# Lecture Notes: A Two-Helix Binder for a Burkholderia F5/8 Type C Domain Protein

The target is an F5/8 type C domain-containing protein from Burkholderia.

Target sequence: MIGVNVMLVEQTIAGRVVEQPPDRFCTARYWRIYMPVPNPVTPQEYLSIGRVWMYRQGRRLSYDEARTSESSAYNGRTAALTFRNTPMSEWLGVADAWTSSIANPVNQWIEVDFGTPRDVDEVALVPLTFRKGSRNPQTYAIQCSSDGQAWTNVYFASSLDWTDGQPKRVRIPASSRRWPTH

Starting design, the binder: GDDDDSDDSAETKRKKNKILEDYNTQLGALLQQFNKDSAAASSYEDIDRHFEKFASDAIALHAKTQKKLAKL

Folding the sequences together gives this model.
Amino acid sequence: MIGVNVMLVEQTIAGRVVEQPPDRFCTARYWRIYMPVPNPVTPQEYLSIGRVWMYRQGRRLSYDEARTSESSAYNGRTAALTFRNTPMSEWLGVADAWTSSIANPVNQWIEVDFGTPRDVDEVALVPLTFRKGSRNPQTYAIQCSSDGQAWTNVYFASSLDWTDGQPKRVRIPASSRRWPTH
Amino acid sequence: GDDDDSDDSAETKRKKNKILEDYNTQLGALLQQFNKDSAAASSYEDIDRHFEKFASDAIALHAKTQKKLAKL
């Protein structure tokens, strides 16, 4: 009896992909991925995300004039590495993505400031494939803000499984008249 | 690197594993409550409040868990 609030339904092994409520449309200057707790399955790992790609009507938004920030960063592995439209570098590996400053972290986020408002209608999280994806967030929210301080949730995910190494794409906003369950 | 082995005794490892298992169970319950509250919500503002409560409760649970681990 778990509520499902994910716009794009993704079934996972042993667990549930929680479908988020119909995504709320947001036009905002600031966007972030918020990760309140460490991964339930691998709580002793760092948190990382390979890439975050943001779209409007099928076109990938440019980060060229964007500024990034993060709650913490391990050894210079800042959010700027993750908010890039390039693919992951095979030879740099884990060093080619934002990484939390410690393992088992709470209240982590990575943020991009586009300088002016953006309509984002699709987000792809591209995994870091190290250790079968154990560092990618299994619980997170996508959030937007007009001032960088008050945040609106536009998407929530939990119980994600990254072992297939595939990007996870979600649409924002899409109205759904029904909350899927298992 | 990113992977440290502990020299903990077998008893200490068992106690740590139990504490972490309890944490994961309780976190799962918090997620279930958030999903239930969000499915019943009548507005996006309510969903935002439910998420804030989930995040706050989960962070507090994590802090309690870290204190238990530190006593070992």

Every structure here is a computer model, and every verdict on binding is a prediction read from that modelled interface, not a measurement.

## Along both helices, facing the target's proline-rich loop

The first design carries A63K, late in the binder's helix 2. In the starting design, which is the first running best, A63 has no lasting contact with the target. Computed binding is essentially unchanged, so the starting design stays the running best. K63 finds no lasting partner either, and although the pose shifts and the binder's H62 loses its H-bond to the target's N104, a side chain with no partner plausibly has little to gain or lose.

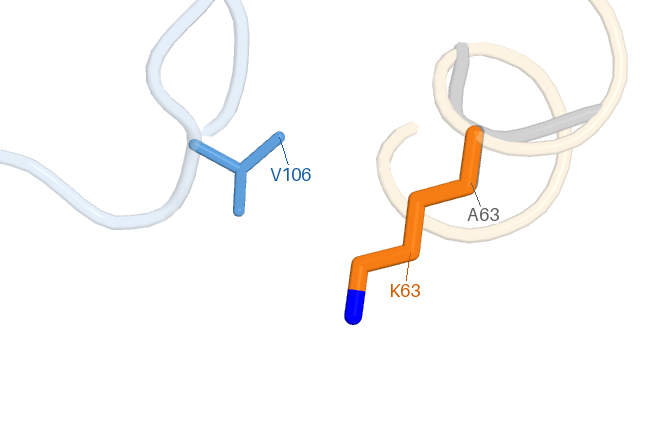
Close-up of A63K, with the old binder laid onto the new pose: old side chain gray, new one orange, and the target's V106 blue. The close-ups each come from a single predicted structure, whose polar contacts are dashed; a bond that most other predictions lack is treated as absent in the text.

The next design moves to helix 1 with L27A + L31G. The binder's L27 packs against the target's V37 and P40, while L31 only grazes T139 and S158. This design is predicted to bind more weakly, and it is not carried forward. Neither A27 nor G31 keeps a lasting contact, and the neighbouring N24 loses its H-bond to the backbone of the target's P40. The likely cause is lost nonpolar surface, though the pair cannot say which mutation matters more.

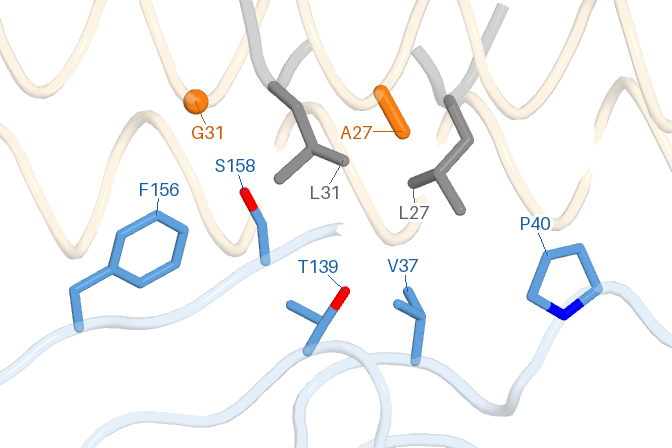
Close-up of L27A + L31G with the target's V37, P40, T139, F156 and S158.

## The N-terminal tail and the start of helix 2

D2M changes the binder's flexible tail, where D2 lightly touches the target's Y74 and R131. Predicted binding is unchanged, and the running best stays as it was. M2 makes an equally light contact with the target's Q44 instead. Trading a charged residue for a nonpolar one probably matters little where the contact is so slight.

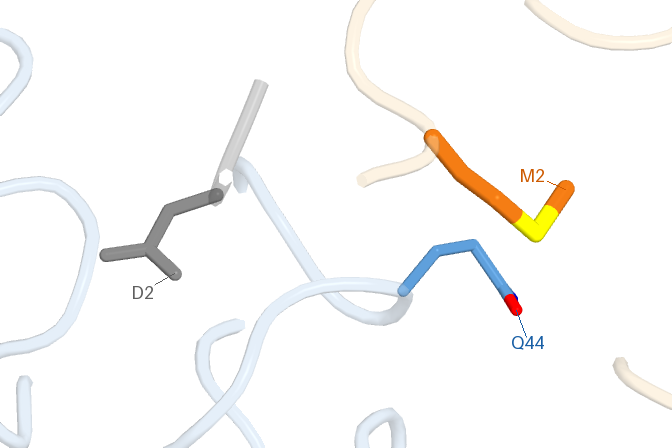
Close-up of D2M, with the old binder laid onto the new pose, and the target's Q44.

Y44N sits at the start of helix 2. The binder's Y44 makes an H-bond to the backbone of the target's P22 and packs against R24. The mutation comes out level with the running best in the prediction, so the starting design is kept. N44 is smaller, gives up both contacts and packs against the target's R178 instead. One modest polar contact seems to stand in for another.

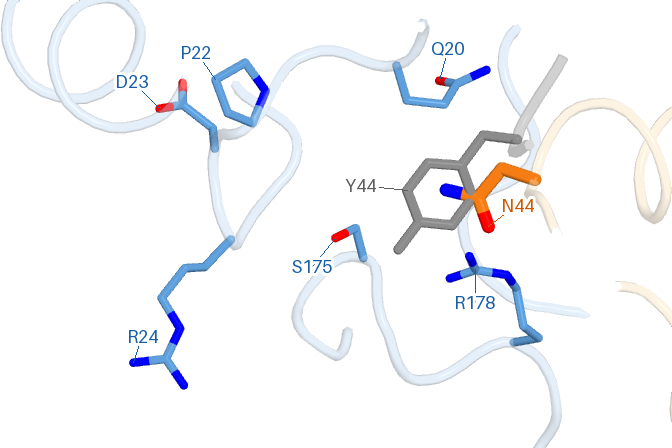
Close-up of Y44N with the target's Q20, P22, D23, R24, S175 and R178.

## Position 59 and the loop between the helices

I59Y lies further along helix 2. The binder's I59 sits lightly against the target's Y34, P36, V37, V106 and N107. The mutation is expected to hurt badly, with computed binding falling far below the running best, which does not change. The model does not place Y59 reliably, so its new contacts are unknown. A plausible reason is that tyrosine brings more bulk and a polar hydroxyl to a largely nonpolar spot.

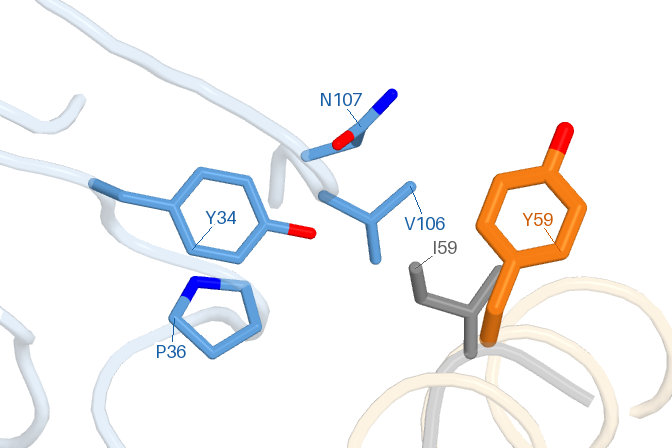
Close-up of I59Y with the target's Y34, P36, V106 and N107.

S42G falls in the loop that joins the two helices, where the binder's S42 has no lasting target contact. Here computed binding goes up, and S42G becomes part of the new running best. G42 only brushes the target's W179, and the binder's I47 loses its own packing on that tryptophan, so the contacts do not explain the gain. Glycine is the most flexible residue, which may help the loop adopt a better pose.

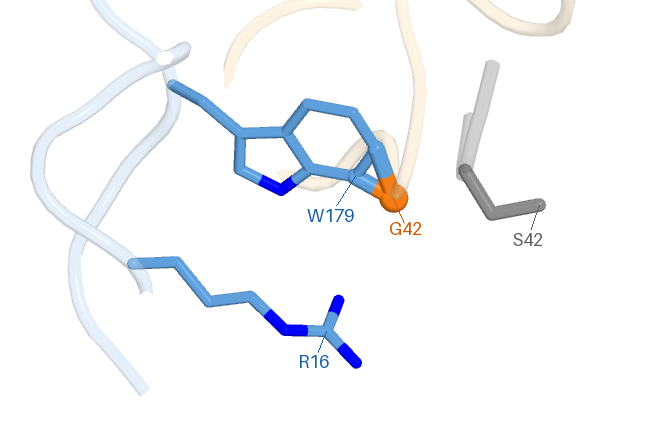
Close-up of S42G with the target's R16 and W179.

## Helix 2 against P36, P38 and N104

A55K is made on the S42G design. The binder's A55 packs on the target's P36. Predicted binding is reduced, and the mutation is dropped. K55 packs on the target's Y34 instead, and as the pose shifts the binder's A58 loses its contact with V37. A long, charged side chain is probably a poor replacement for a small nonpolar one beside a proline.

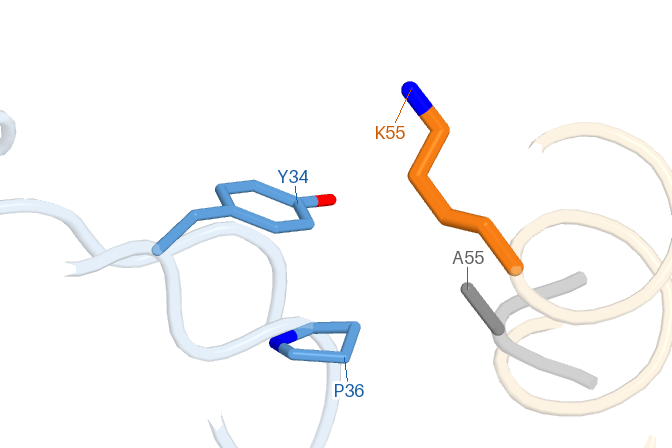
Close-up of A55K with the target's Y34 and P36.

S43M + H62L pairs a loop residue with one late in helix 2. The binder's S43 packs on the target's W179. Its H62 packs on P38, N104 and V106 and also makes an H-bond to N104. Together the two mutations fall far behind the running best in the prediction, and neither is kept. The new side chains are not placed with confidence. Leucine cannot make a side-chain H-bond, so losing the one to N104 may contribute, but S43M could share the blame.

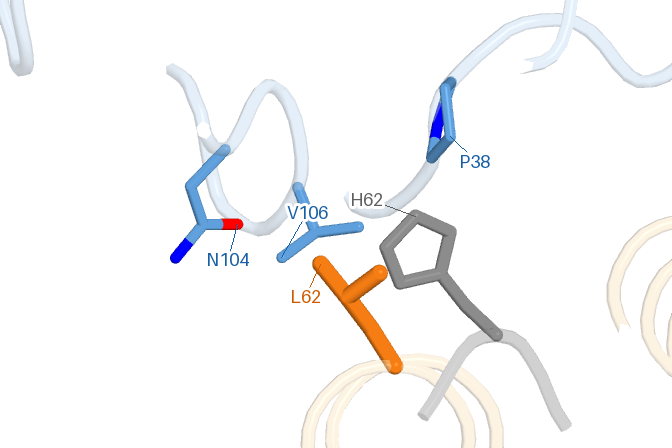
Close-up of H62L with the target's P38, N104 and V106.

## The aromatic patch around F156 and T139

F34Q is a change in helix 1, where the binder's F34 packs on the target's F156. The design is predicted to bind far more weakly, and the running best stands. Q34 still touches F156, and the binder's F51 even gains a contact with N153. What has gone is the aromatic, nonpolar character of the side chain, and a polar amide is likely a poor match for a phenylalanine.

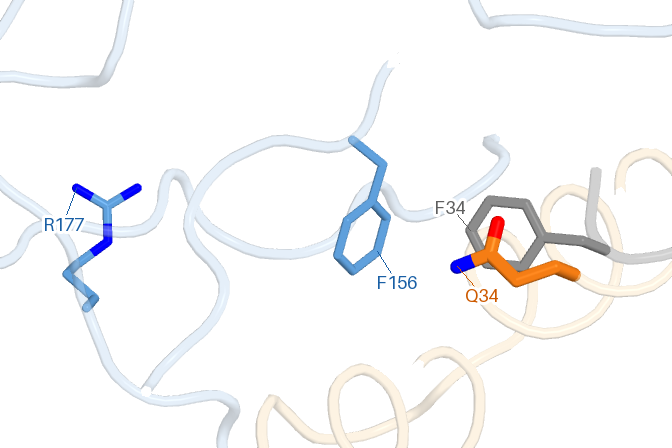
Close-up of F34Q with the target's F156 and R177.

F34T + F54D alters the same residue along with one on helix 2. The binder's F34 packs on the target's F156, and its F54 packs on T139. Computed binding goes down sharply, so both phenylalanines remain in the running best. Neither new side chain is modelled reliably. Removing two aromatic rings and adding a negative charge to a mostly nonpolar patch would be expected to cost binding, though the shares cannot be separated.

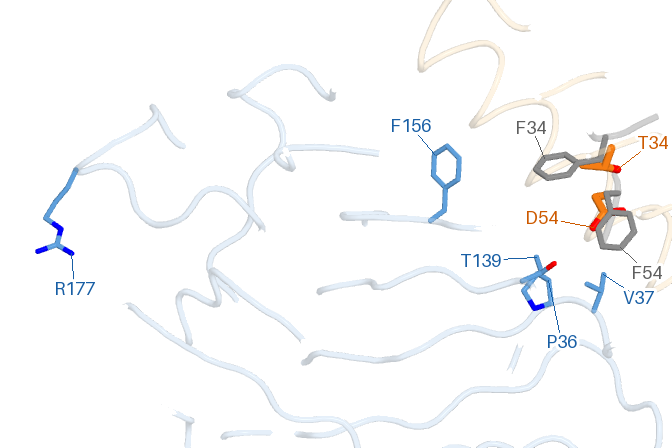
Close-up of F34T + F54D with the target's P36, V37, T139, F156 and R177.

## P40, N153 and the core of helix 2

N24A + Y44Q touches both helices. The binder's N24 packs on the target's P40 and makes an H-bond to its backbone, while Y44 packs on D23 and R24. The pair is predicted to bind more tightly, and both mutations join S42G in the new running best. A24 has no lasting contact. Q44 packs on R24 and T152 and makes an H-bond to the backbone of N153. The binder's D48 also gains an H-bond to that backbone, though it loses its salt bridge with R24, and F51 now packs on N153. The new polar contacts at N153 may outweigh the losses, but the two mutations are not tested apart.

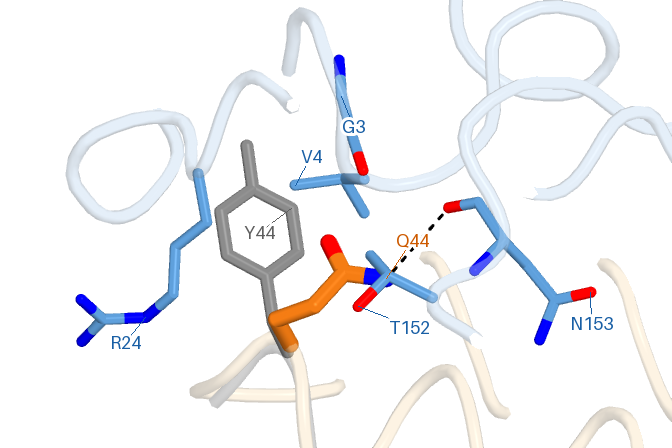
Close-up of Y44Q, with the old binder laid onto the new pose, and the target's G3, V4, R24, T152 and N153.

F51M + F54Y changes two neighbours on helix 2. The binder's F51 packs on the target's Y34, A141, N153 and F156, and its F54 packs on T139 and F156. This design comes out far behind in the prediction, and the running best is unchanged. M51 keeps all four partners, Y54 keeps F156 but loses T139, and the binder's I47 and A55 gain contacts with W179 and Y34. The contact list therefore does not account for so large a drop. Losing one aromatic ring and adding a hydroxyl to the other may matter, but the pair does not show which.

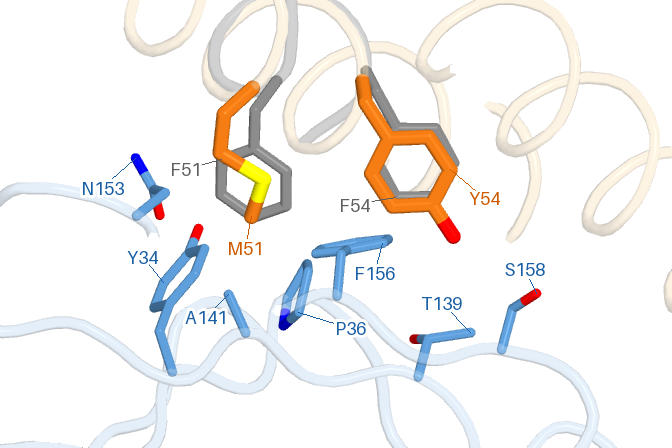
Close-up of F51M + F54Y with the target's Y34, P36, T139, A141, N153, F156 and S158.

## Position 31 and its surroundings on helix 1

L31V + A63K brings back the lysine from the first design, now on a different background. The binder's L31 packs on the target's F156 and S158, and A63 has no lasting contact. Predicted binding is improved, and both mutations enter the running best. V31 keeps the same two partners, and K63 still has none, so the contacts do not explain the gain. Since A63K alone made no difference earlier, L31V is the likelier contributor, but the backgrounds differ and the question stays open.

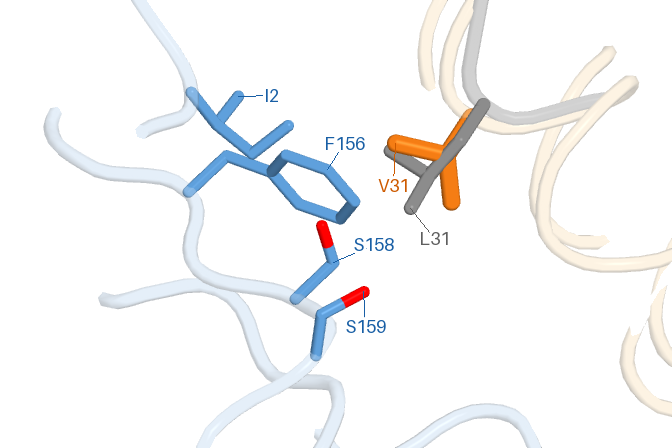
Close-up of L31V with the target's I2, F156, S158 and S159.

D2P + N35L returns to the tail and adds a helix 1 residue. The binder's D2 lightly touches the target's Q44, and N35 lightly touches F156. Predicted binding stays about where it was, and neither mutation is carried forward. P2 brushes R131, L35 lightly touches F156 and P180, and the binder's H62 gains packing on V37. These are mostly slight contacts, which may be why little changes.

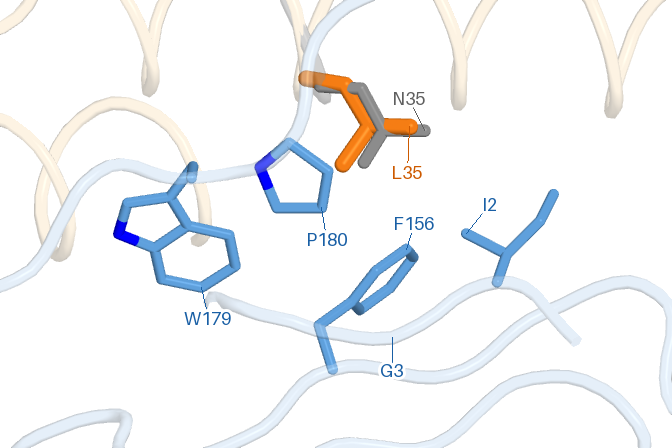
Close-up of N35L with the target's I2, G3, F156, W179 and P180.

## P40 again, then N153

Y23N lies early in helix 1, where the binder's Y23 packs on the target's P40. The design matches the running best in computed binding, and Y23 is retained. N23 makes an H-bond to the backbone of P40 in place of the packing. The binder's A55 gains contact with P36, and H62 gains V37 and P43. Lost aromatic surface and new polar contact may roughly cancel.

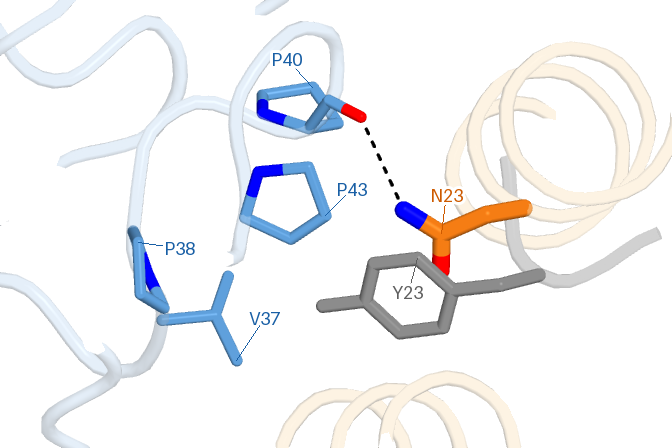
Close-up of Y23N with the target's V37, P38, P40 and P43.

V31R + Q44Y alters two positions already in play. The binder's V31 packs on the target's F156 and S158. Its Q44 packs on F25 and T152 and makes an H-bond to the backbone of N153. The pair is predicted to bind far more weakly, so V31 and Q44 stay. R31 keeps S158, with an added H-bond, but loses F156. Y44 turns to D23, R24 and W179, with an H-bond to W179. The binder's D48 regains its salt bridge with R24 but loses its H-bond to the backbone of N153, and F54 loses F156. Putting a positive charge at a partly nonpolar site and giving up polar contacts at N153 could both contribute.

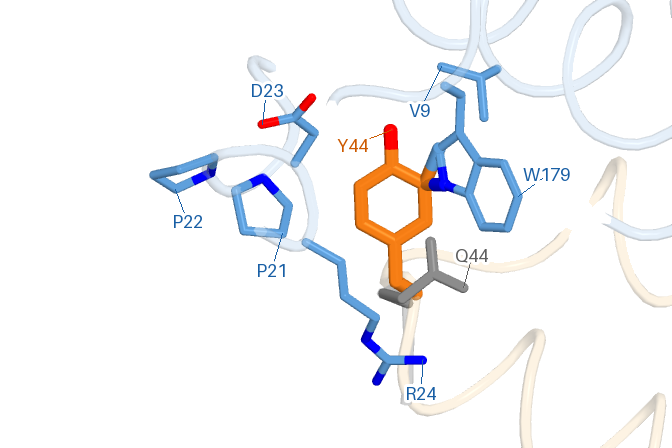
Close-up of Q44Y, with the old binder laid onto the new pose, and the target's V9, P21, P22, D23, R24 and W179.

D48H sits on helix 2, where the binder's D48 makes H-bonds to both the backbone and the side chain of the target's N153. The mutation is expected to hurt severely, and D48 is kept. H48 still makes an H-bond to N153, and it adds one to the backbone of W151 while losing the one to the backbone of N153. Histidine lacks aspartate's negative charge, which may be part of what this site favors.

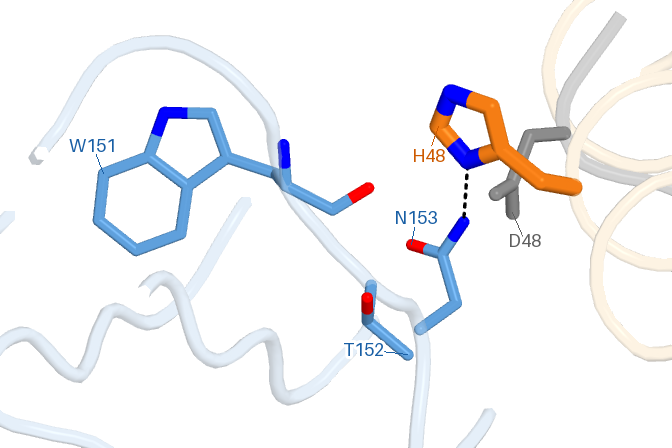
Close-up of D48H with the target's W151, T152 and N153.

## The assembled interface

The overall best design carries S42G, N24A, Y44Q, L31V and A63K. It is predicted to bind far more tightly than the starting design, through an interface modelled with confidence.

Final design, the binder: GDDDDSDDSAETKRKKNKILEDYATQLGALVQQFNKDSAAAGSQEDIDRHFEKFASDAIALHKKTQKKLAKL

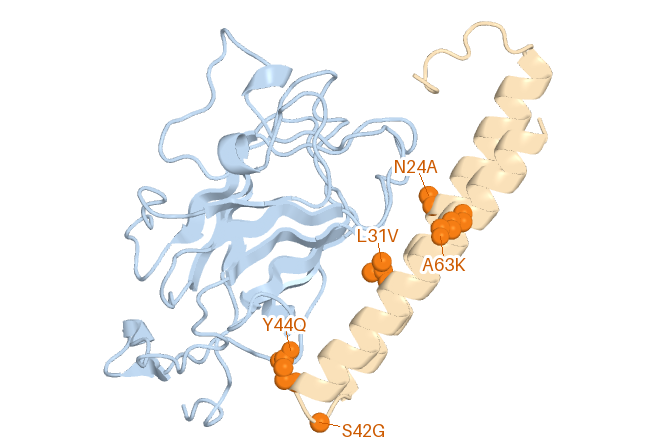
The whole final complex, with the target pale blue, the binder pale orange, and the side chains that differ from the start shown as orange spheres.

## What this target wants from a binder

The predictions favor a nonpolar, aromatic centre with polar contacts around it. Facing the target's F156, position 34 of the binder wants phenylalanine, since glutamine alone is predicted to be far worse. Phenylalanines at 51 and 54 also look valuable, but they were changed only in pairs. Position 31 seems to suit a modest nonpolar side chain such as valine. Glycine and arginine there both appeared in weaker designs, each alongside another mutation.

Against the target's proline-rich loop, the predictions favor isoleucine at 59 over tyrosine and a small alanine at 55 over lysine. Leucine at 27 and histidine at 62 look worth keeping, the histidine for its packing and its H-bond to N104, though neither was tested alone.

Around the target's N153, aspartate at 48 is strongly preferred to histidine. Glutamine at 44 fits the same polar site, but its share of the gain is not isolated. In the loop between the helices, glycine at 42 is favored over serine.

Positions 2, 23 and 63 tolerate change in the predictions, as 35 appears to, so they are reasonable places to vary for other reasons. What to avoid is charge or extra polarity in the aromatic patch, and bulky or charged side chains where helix 2 meets P36 and V106.